Designing a minibinder for probable chorismate pyruvate-lyase

The target is probable chorismate pyruvate-lyase, or a part of it: MTTPIPLARGWLPAAPSTLDPLRKYWLFRPGALTAGLRQLGHVRLRVLAEYPTGAPRDEADGMRIAAQSPVWVREVLMSIDGVDSVVARSLTPLRASHGVWQGMRRLLTRPLADMLYHDPGIHRSVFVCRRLAAGVPFHATAIARAPAGGPEPALWARRSAFWRAGQPLLVAECFLPAFWSLARAPVAPR

The starting binder: MTPEERGREIVALAERLASPNPEYVANLRRDATRRDPGFLARLARELGDDPDPDRVVEVIADVARA

Modelled complex:
């Protein structure tokens, strides 16, 4: 039995059939993204922002909370061998960030995945994906890290929700254009 | 300093803490003040002289919804 997907319009439970196999692989690769990134090179993480806000509708829907509910946001940039590769945005109810999800506030420069994948009390949804577009909250964060001055790149993201004691933690990860020059997939992609 | 003046300082702090989206706090304050002109003074009493930065936005949201 699978954990319910983080519901919101525009997020898909499977990659579009027109997407190339490399992108399909990375959007739905199981488990911690950082484990996969480390197979490509030396991963470094920089915290871009941590702040309280009202949950935008798209992300509130993914957490099954009311829009504009207070949430804690963490945004990070991960580089591989000095190449900016993945931007991530994570959200949890603000009250949960002082309780059930307080570990999110204590990570400093460590990946969120270190907290998530070693606790049997945490239940995880399947991944969903989408192409980011203006109007999607994560798009603003992601496009700020894309190269300026050219056509807007196609920015693909994956998202999942983690649940502990009834409290959500939403995680979205966007692959930046330079990532695709580094990326590899296993020899037998599905 | 009056409680209302202190309430305004608390809101200014919360807007700084909510960067890059300070409008969330501004909207909460506007909506709450419309319903209760005494909102800023009540907020100051709730948070006191040395508000915990980690609780300021949460308390504003809670008081604004009451």
């Amino acid at each position: 039995m699978t954990t319910p997907i983080p519901l919101a319009r525009g997020w898909l439970p499977a990659a579009p059939s027109t997407l190339d196999p490399l992108r399909k692989y990375w959007l739905f690769r199981p488990g911690a993204l950082t484990a996969g990134l480390r197979q490509l090179g030396h991963v470094r993480l920089r915290v871009l922002a941590e702040y309280p806000t009202g949950a935008p509708r798209d992300e509130a829907d993914g957490m099954r909370i009311a829009a504009q509910s207070p949430v804690w946001v963490r945004e990070v940039l991960m580089s591989i061998d000095g190449v900016d590769s993945v931007v991530a945005r994570s959200l949890t109810p603000l009250r949960a960030s002082h309780g059930v999800w307080q570990g999110m506030r204590r990570l400093l420069t460590r990946p969120l995945a270190d907290m998530l994948y070693h606790d049997p009390g945490i239940h995880r949804s399947v991944f969903v994906c989408r192409r980011l577009a203006a109007g999607v909250p994560f798009h603003a964060t992601a496009i700020a890290r894309a190269p300026a001055g050219g056509p807007e790149p196609a920015l693909w993201a994956r998202r999942s929700a983690f649940w502990r004691a009834g409290q959500p933690l939403l995680v979205a990860e966007c692959f930046l254009p330079a990532f695709w020059s580094l990326a590899r997939a296993p020899v037998a992609p599905r | 300093m009056t409680p209302e003046e202190r309430g305004r300082e608390i809101v200014a702090l919360a807007e700084r803490l909510a960067s890059p989206n300070p409008e969330y706090v501004a909207n909460l304050r506007r909506d709450a003040t419309r319903r209760d002109p005494g909102f800023l003074a009540r907020l100051a009493r709730e948070l006191g002289d040395d508000p915990d930065p980690d609780r300021v936005v949460e308390v504003i949201a809670d008081v604004a919804r009451a």

Every structure and outcome here is a computed prediction, and none comes from a measurement.

Round 1. Problem: Pro51 sits in a binder loop and has no lasting contact with the target. What does P51D do? Solution: It is predicted to boost binding greatly, and the mutant becomes the working design. Asp51 has no lasting contact either, but the binder shifts position. Its Asn21 gains a hydrogen bond to the backbone of target Gly54, while its Glu23 meets target Pro56 and bonds to the backbone of Arg57. The binder gives up Tyr24's contact with target Thr53, Asp54's backbone hydrogen bond to target His98 and Glu58's packing against target Arg95. Replacing a rigid proline may let the binder settle differently.

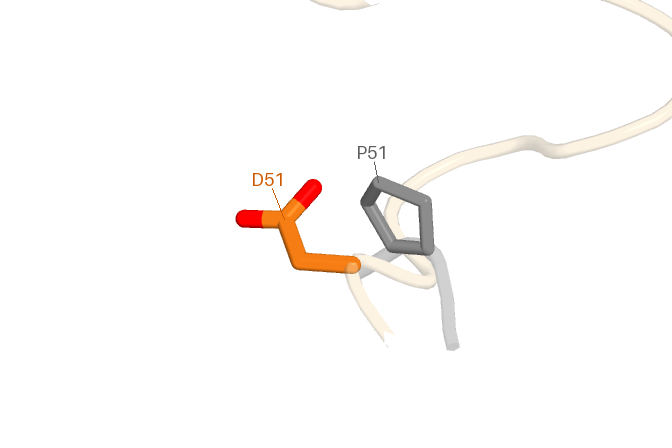
P51D, with the old binder laid onto the new pose and no target residue near enough to draw; close-ups show old side chains in gray, new ones in orange and target residues in blue. Here and below, any dashes link polar atoms that lie close in one sampled model; the text follows the consensus of the predictions, so the two can differ.

Round 2. Problem: In the binder, loop residue Pro20 rests against target Tyr51, and Glu58 in helix 4 against target Leu94. How do P20F and E58Q fare together? Solution: The pair comes out far behind and is dropped. The binder can no longer be placed reliably. A reshaped loop or the missing negative charge could be responsible, but this round cannot separate them.

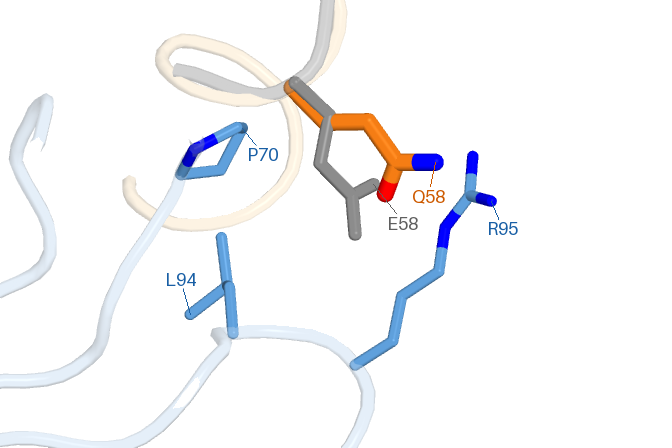
E58Q laid onto the earlier pose, with target Pro70, Leu94 and Arg95.

Round 3. Problem: Tyr24, in binder helix 2, lies against target Gly54. What happens with Y24L? Solution: The mutant is far inferior by the score, so tyrosine stays. No dependable binding position emerges. Glycine leaves its backbone exposed, and a flat ring of the right size may cover it better than branched leucine can.

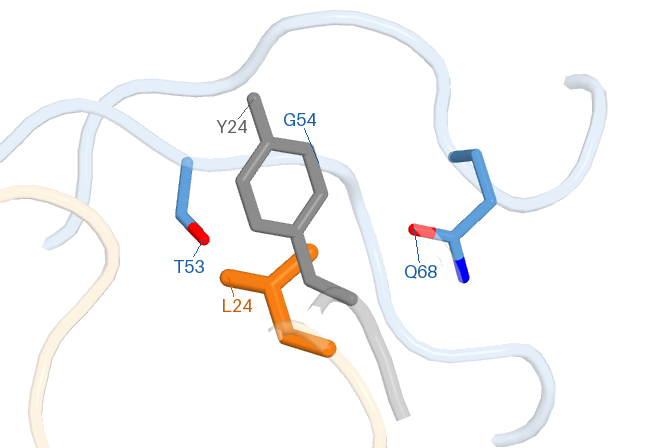
Y24L laid onto the earlier pose, with target Thr53, Gly54 and Gln68.

Round 4. Problem: Binder Ala61, in helix 4, touches target Pro70. What is the effect of A61V? Solution: Predicted binding diminishes sharply, and alanine is kept. The arrangement of the complex becomes uncertain. The helix probably passes too close to Pro70 to leave room for valine's extra methyl groups.

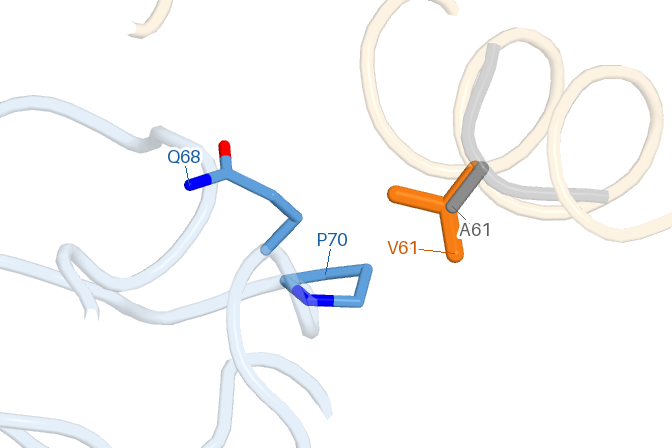
A61V laid onto the earlier pose, with target Gln68 and Pro70.

Round 5. Problem: E58D shortens the binder's helix 4 side chain that meets target Leu94, while keeping its charge. How does it compare? Solution: It comes out behind the working design, which stands. Asp58 only grazes target Pro70 and Leu94, although binder Asn21 picks up a contact with target Pro56. Glutamate's additional methylene group seems to supply the reach needed to lean on the leucine.

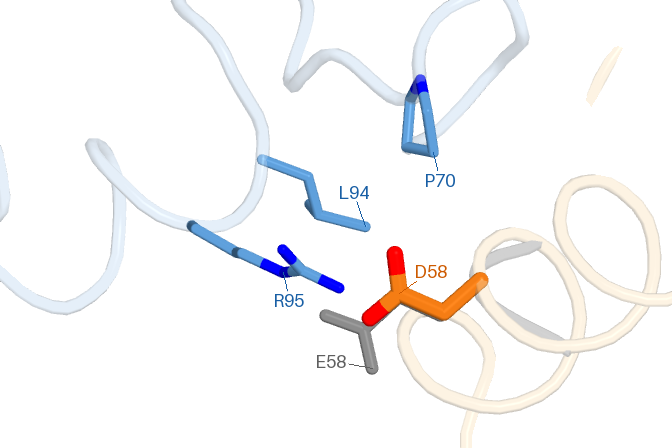
E58D, with target Pro70, Leu94 and Arg95.

Round 6. Problem: In binder helix 2, Glu23 touches target Pro56 and hydrogen-bonds to Gln68 and the backbone of Arg57. Binder Asn27, a turn along, also rests on Gln68. What follows from E23R with N27E? Solution: Together they are predicted to diminish binding greatly, and neither is kept. The binder has no trustworthy placement. Arginine cannot accept hydrogen bonds as glutamate does and might be repelled by target Arg57, but N27E could also contribute.

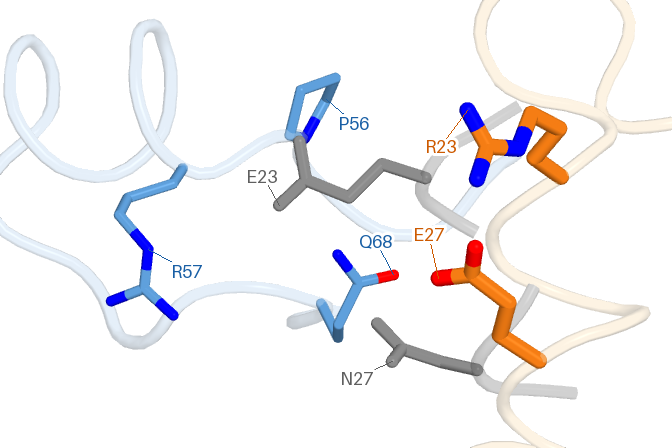
E23R and N27E laid onto the earlier pose, with target Pro56, Arg57 and Gln68.

Round 7. Problem: N27D turns the binder's helix 2 amide that rests on target Gln68 into an acid of similar size. Where does it land? Solution: By the score it is inferior, and Asn27 remains. Asp27 keeps the contact and adds a hydrogen bond to Gln68, so the contacts do not explain the loss. Partly shielding a charge from water may cost more than the bond returns.

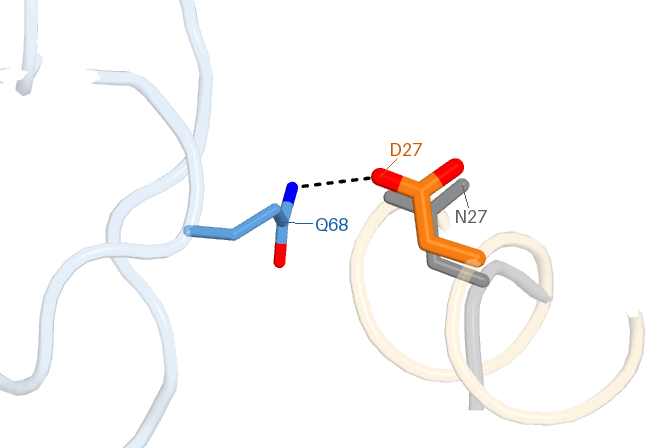
N27D, with target Gln68.

Round 8. Problem: Val57, in binder helix 4, sits among target Pro52, Thr53, Pro70 and Leu94. What does V57A change? Solution: The prediction puts it far behind, so valine is retained. No convincing complex forms in the model. Alanine probably leaves a gap in this largely nonpolar patch, which valine's branched side chain fills.

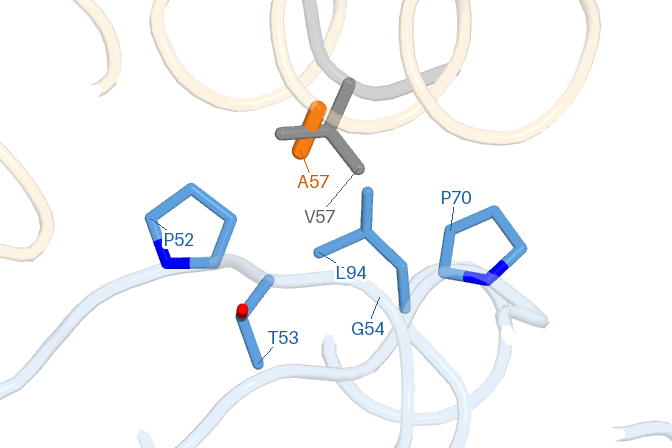
V57A, with target Pro52, Thr53, Gly54, Pro70 and Leu94.

Round 9. Problem: What happens when E58K reverses the charge of the binder's helix 4 glutamate beside target Leu94? Solution: The mutation is predicted to diminish binding severely and is discarded. Where the binder sits is now unclear. Lysine has ample length, so charge is the likelier trouble, perhaps because target Arg95 is nearby.

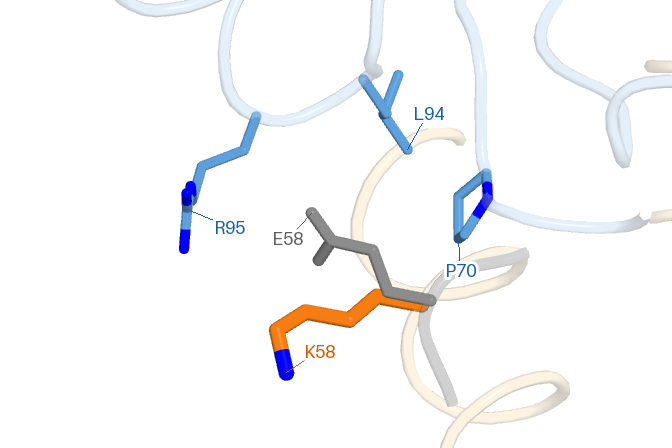
E58K, with target Pro70, Leu94 and Arg95.

Round 10. Problem: E58V replaces the same binder glutamate, which leans on target Leu94, with a short nonpolar residue. How does that fare? Solution: It is far inferior by the score, and Glu58 stays. The model cannot position the binder with confidence. This site appears to need both reach and negative charge: aspartate keeps the charge and suffers less, whereas valine offers neither.

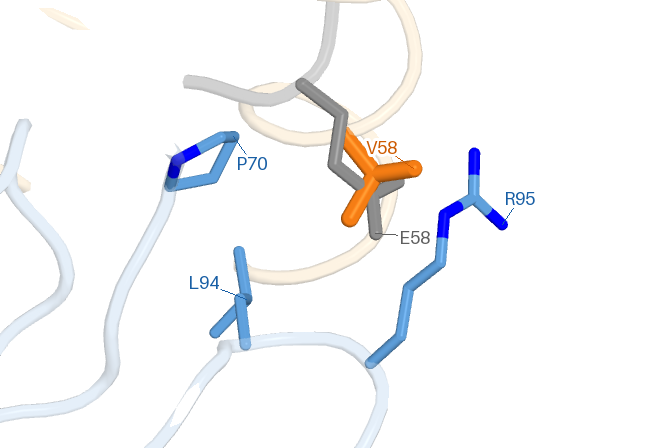
E58V, with target Pro70, Leu94 and Arg95.

Round 11. Problem: Binder Leu17, in helix 1, just brushes target Tyr51, and binder Pro20 rests on the same residue from the loop. What do L17Y and P20G do? Solution: They come out far behind, leaving the working design unchanged. No reliable binding mode is found. Tyrosine may crowd the interface, or glycine may loosen the loop, and neither mutation is tested alone.

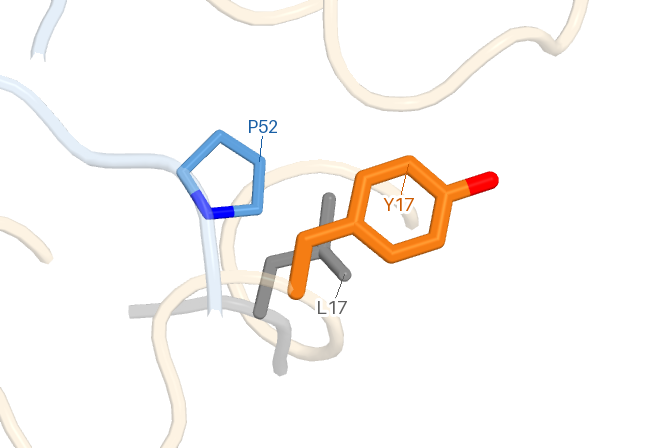
L17Y, with target Pro52.

Round 12. Problem: E23G removes the binder's helix 2 side chain that engages target Pro56, Gln68 and the Arg57 backbone. What is the result? Solution: Predicted binding diminishes greatly, so Glu23 is kept. Gly23 makes no persistent contact, and binder Asn27 loses its packing against Gln68. The glutamate probably anchors this end of the helix, which glycine may also destabilize.

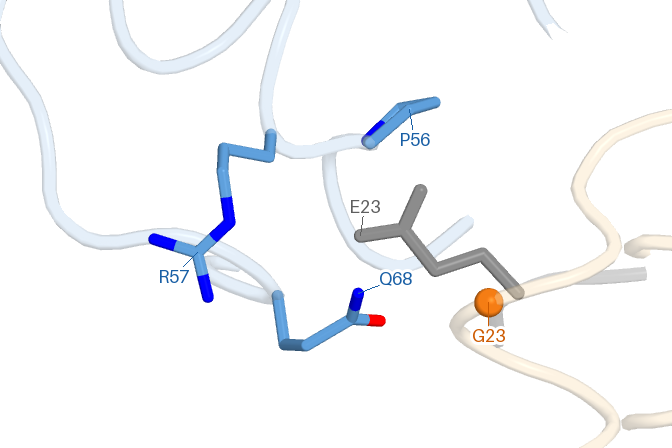
E23G, with target Pro56, Arg57 and Gln68.

Round 13. Problem: Asn21, in the binder loop, hydrogen-bonds to target Thr53 and the backbone of Gly54. How does N21A compare? Solution: It falls far behind in the prediction and is set aside. The binder's placement becomes unreliable. A methyl side chain cannot form hydrogen bonds, which suggests that those of asparagine help align the loop with the target strand.

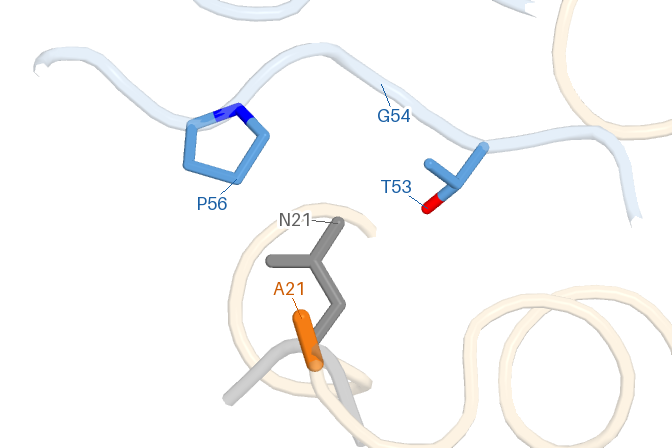
N21A laid onto the earlier pose, with target Thr53, Gly54 and Pro56.

Round 14. Problem: Leu17, in binder helix 1, makes only glancing contact with target Tyr51. What does its isomer do in L17I? Solution: The mutant is superior by the score and becomes the working design. Ile17 settles against target Pro52, and neighboring binder Ala18 now touches target Thr53. Branching closer to the backbone seems to put nonpolar surface where the proline ring can meet it.

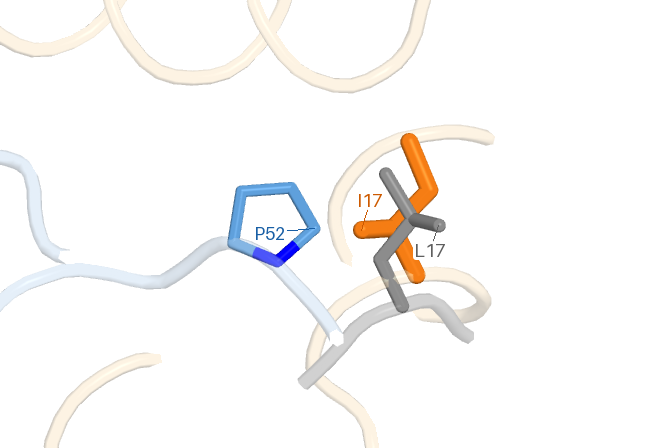
L17I, with target Pro52.

Round 15. Problem: The binder's loop residue Asn21 bonds to target Thr53 and the Gly54 backbone, while its Tyr24 covers Gly54 from helix 2. What comes of N21W with Y24W? Solution: The pair is predicted to diminish binding sharply and is not carried forward. No well-defined complex results. Losing the asparagine's hydrogen bonds would fit round 13, though the bulk of either tryptophan could matter too.

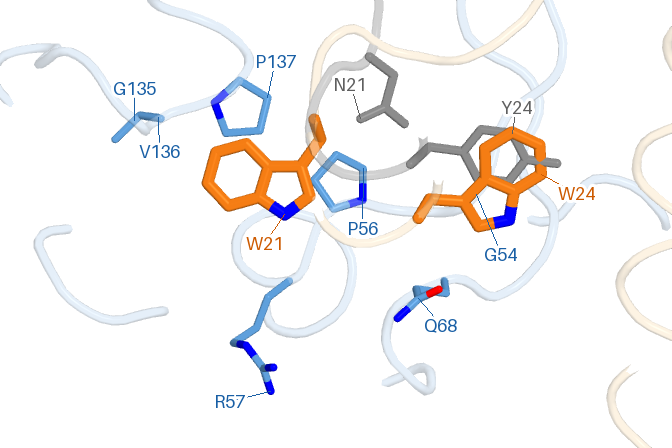
N21W and Y24W, with target residues including Gly54, Pro56, Arg57 and Gln68.

Round 16. Problem: Binder Ala18, in helix 1, touches target Thr53, while binder Pro22, in helix 2, has no consistent target contact. How do A18S and P22R fare? Solution: They come out ahead, and both join the working design. Ser18 still lies against Thr53 and adds hydrogen bonds to it and to the backbone of target Pro52. Arg22 finds no regular partner on the target. A small hydroxyl suits the strand's polar groups and is a plausible cause, but an indirect effect of P22R cannot be excluded.

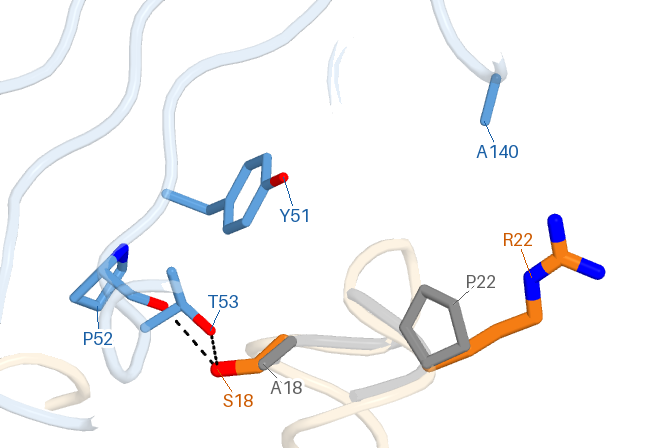
A18S and P22R, with target Tyr51, Pro52, Thr53 and Ala140.

Round 17. Problem: In the updated working design, Glu58 of helix 4 still meets target Leu94. What does E58K do in this setting? Solution: Once more it is far inferior by the score, and glutamate stays. Lys58 holds no stable contact, the binder shifts, and its Pro20 leaves target Tyr51. This again suggests that positive charge is unwelcome here.

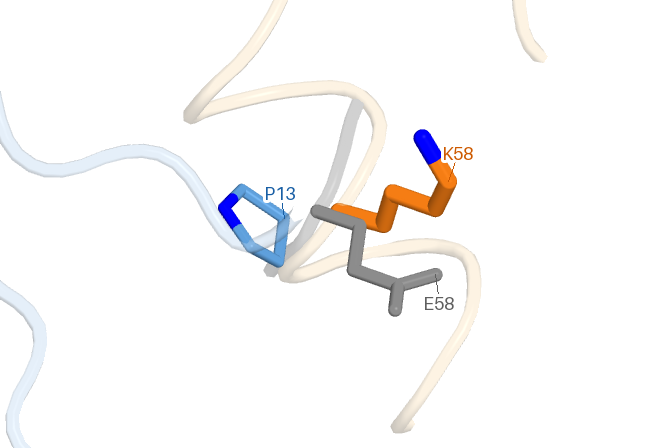
E58K, with the old binder laid onto the new pose and target Pro13 drawn.

Round 18. Problem: Binder Asn21 bonds from its loop to target Thr53 and the Gly54 backbone, while binder Leu40, in helix 3, has no sustained target contact. What happens with N21D and L40T? Solution: The mutant comes out far behind, and both mutations are dropped. Its position on the target is uncertain. Aspartate lacks the amide's hydrogen-bond donor, and threonine might weaken the binder's own fold, so either could be responsible.

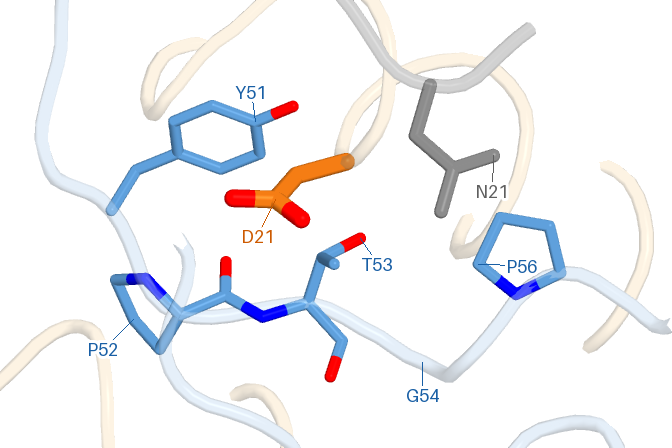
N21D laid onto the earlier pose, with target Tyr51, Pro52, Thr53, Gly54 and Pro56.

The best design carries L17I, A18S, P22R and P51D. It comes out far ahead of the start in the prediction, and its interface is modelled with confidence.

Its sequence: MTPEERGREIVALAERISSPNREYVANLRRDATRRDPGFLARLARELGDDDDPDRVVEVIADVARA

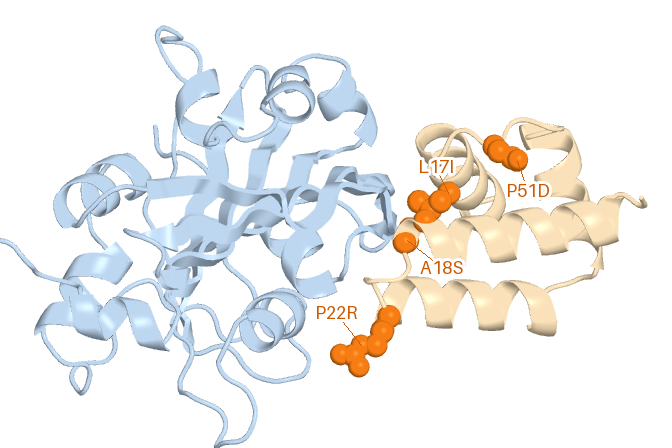
The final complex, with the target in pale blue, the binder in pale orange and side chains that differ from the start as orange spheres.

What does this target want from a binder? The predictions favor a close fit along its strand from Tyr51 to Gly54. Binder Ile17 and Pro20 offer compact nonpolar surfaces to target Pro52 and Tyr51, respectively, and the ring of binder Tyr24 covers Gly54. Small polar side chains supply the hydrogen bonds: an amide at binder position 21 and probably a hydroxyl at 18, although Ser18 is tested only alongside Arg22. Next to these, the predictions favor glutamate at 23, reaching target Pro56 and Gln68, and neutral asparagine at 27, which hydrogen-bonds to Gln68 in the final model.

On binder helix 4, they favor valine at 57 to fill the patch by target Pro52 and Pro70, a small alanine at 61, and a long, negative glutamate at 58 beside target Leu94. Binder Pro53 touches target Pro52, while binder Asp54 meets target Leu94, hydrogen-bonds to His98 and forms a salt bridge with Arg105, though neither binder position is varied. Away from the interface, aspartate is strongly preferred to proline at binder position 51.

The predictions argue against trimming binder positions 21, 23 or 57, exchanging the ring at 24 for leucine, placing an acid at 27, enlarging 61, and shortening 58 or reversing its charge.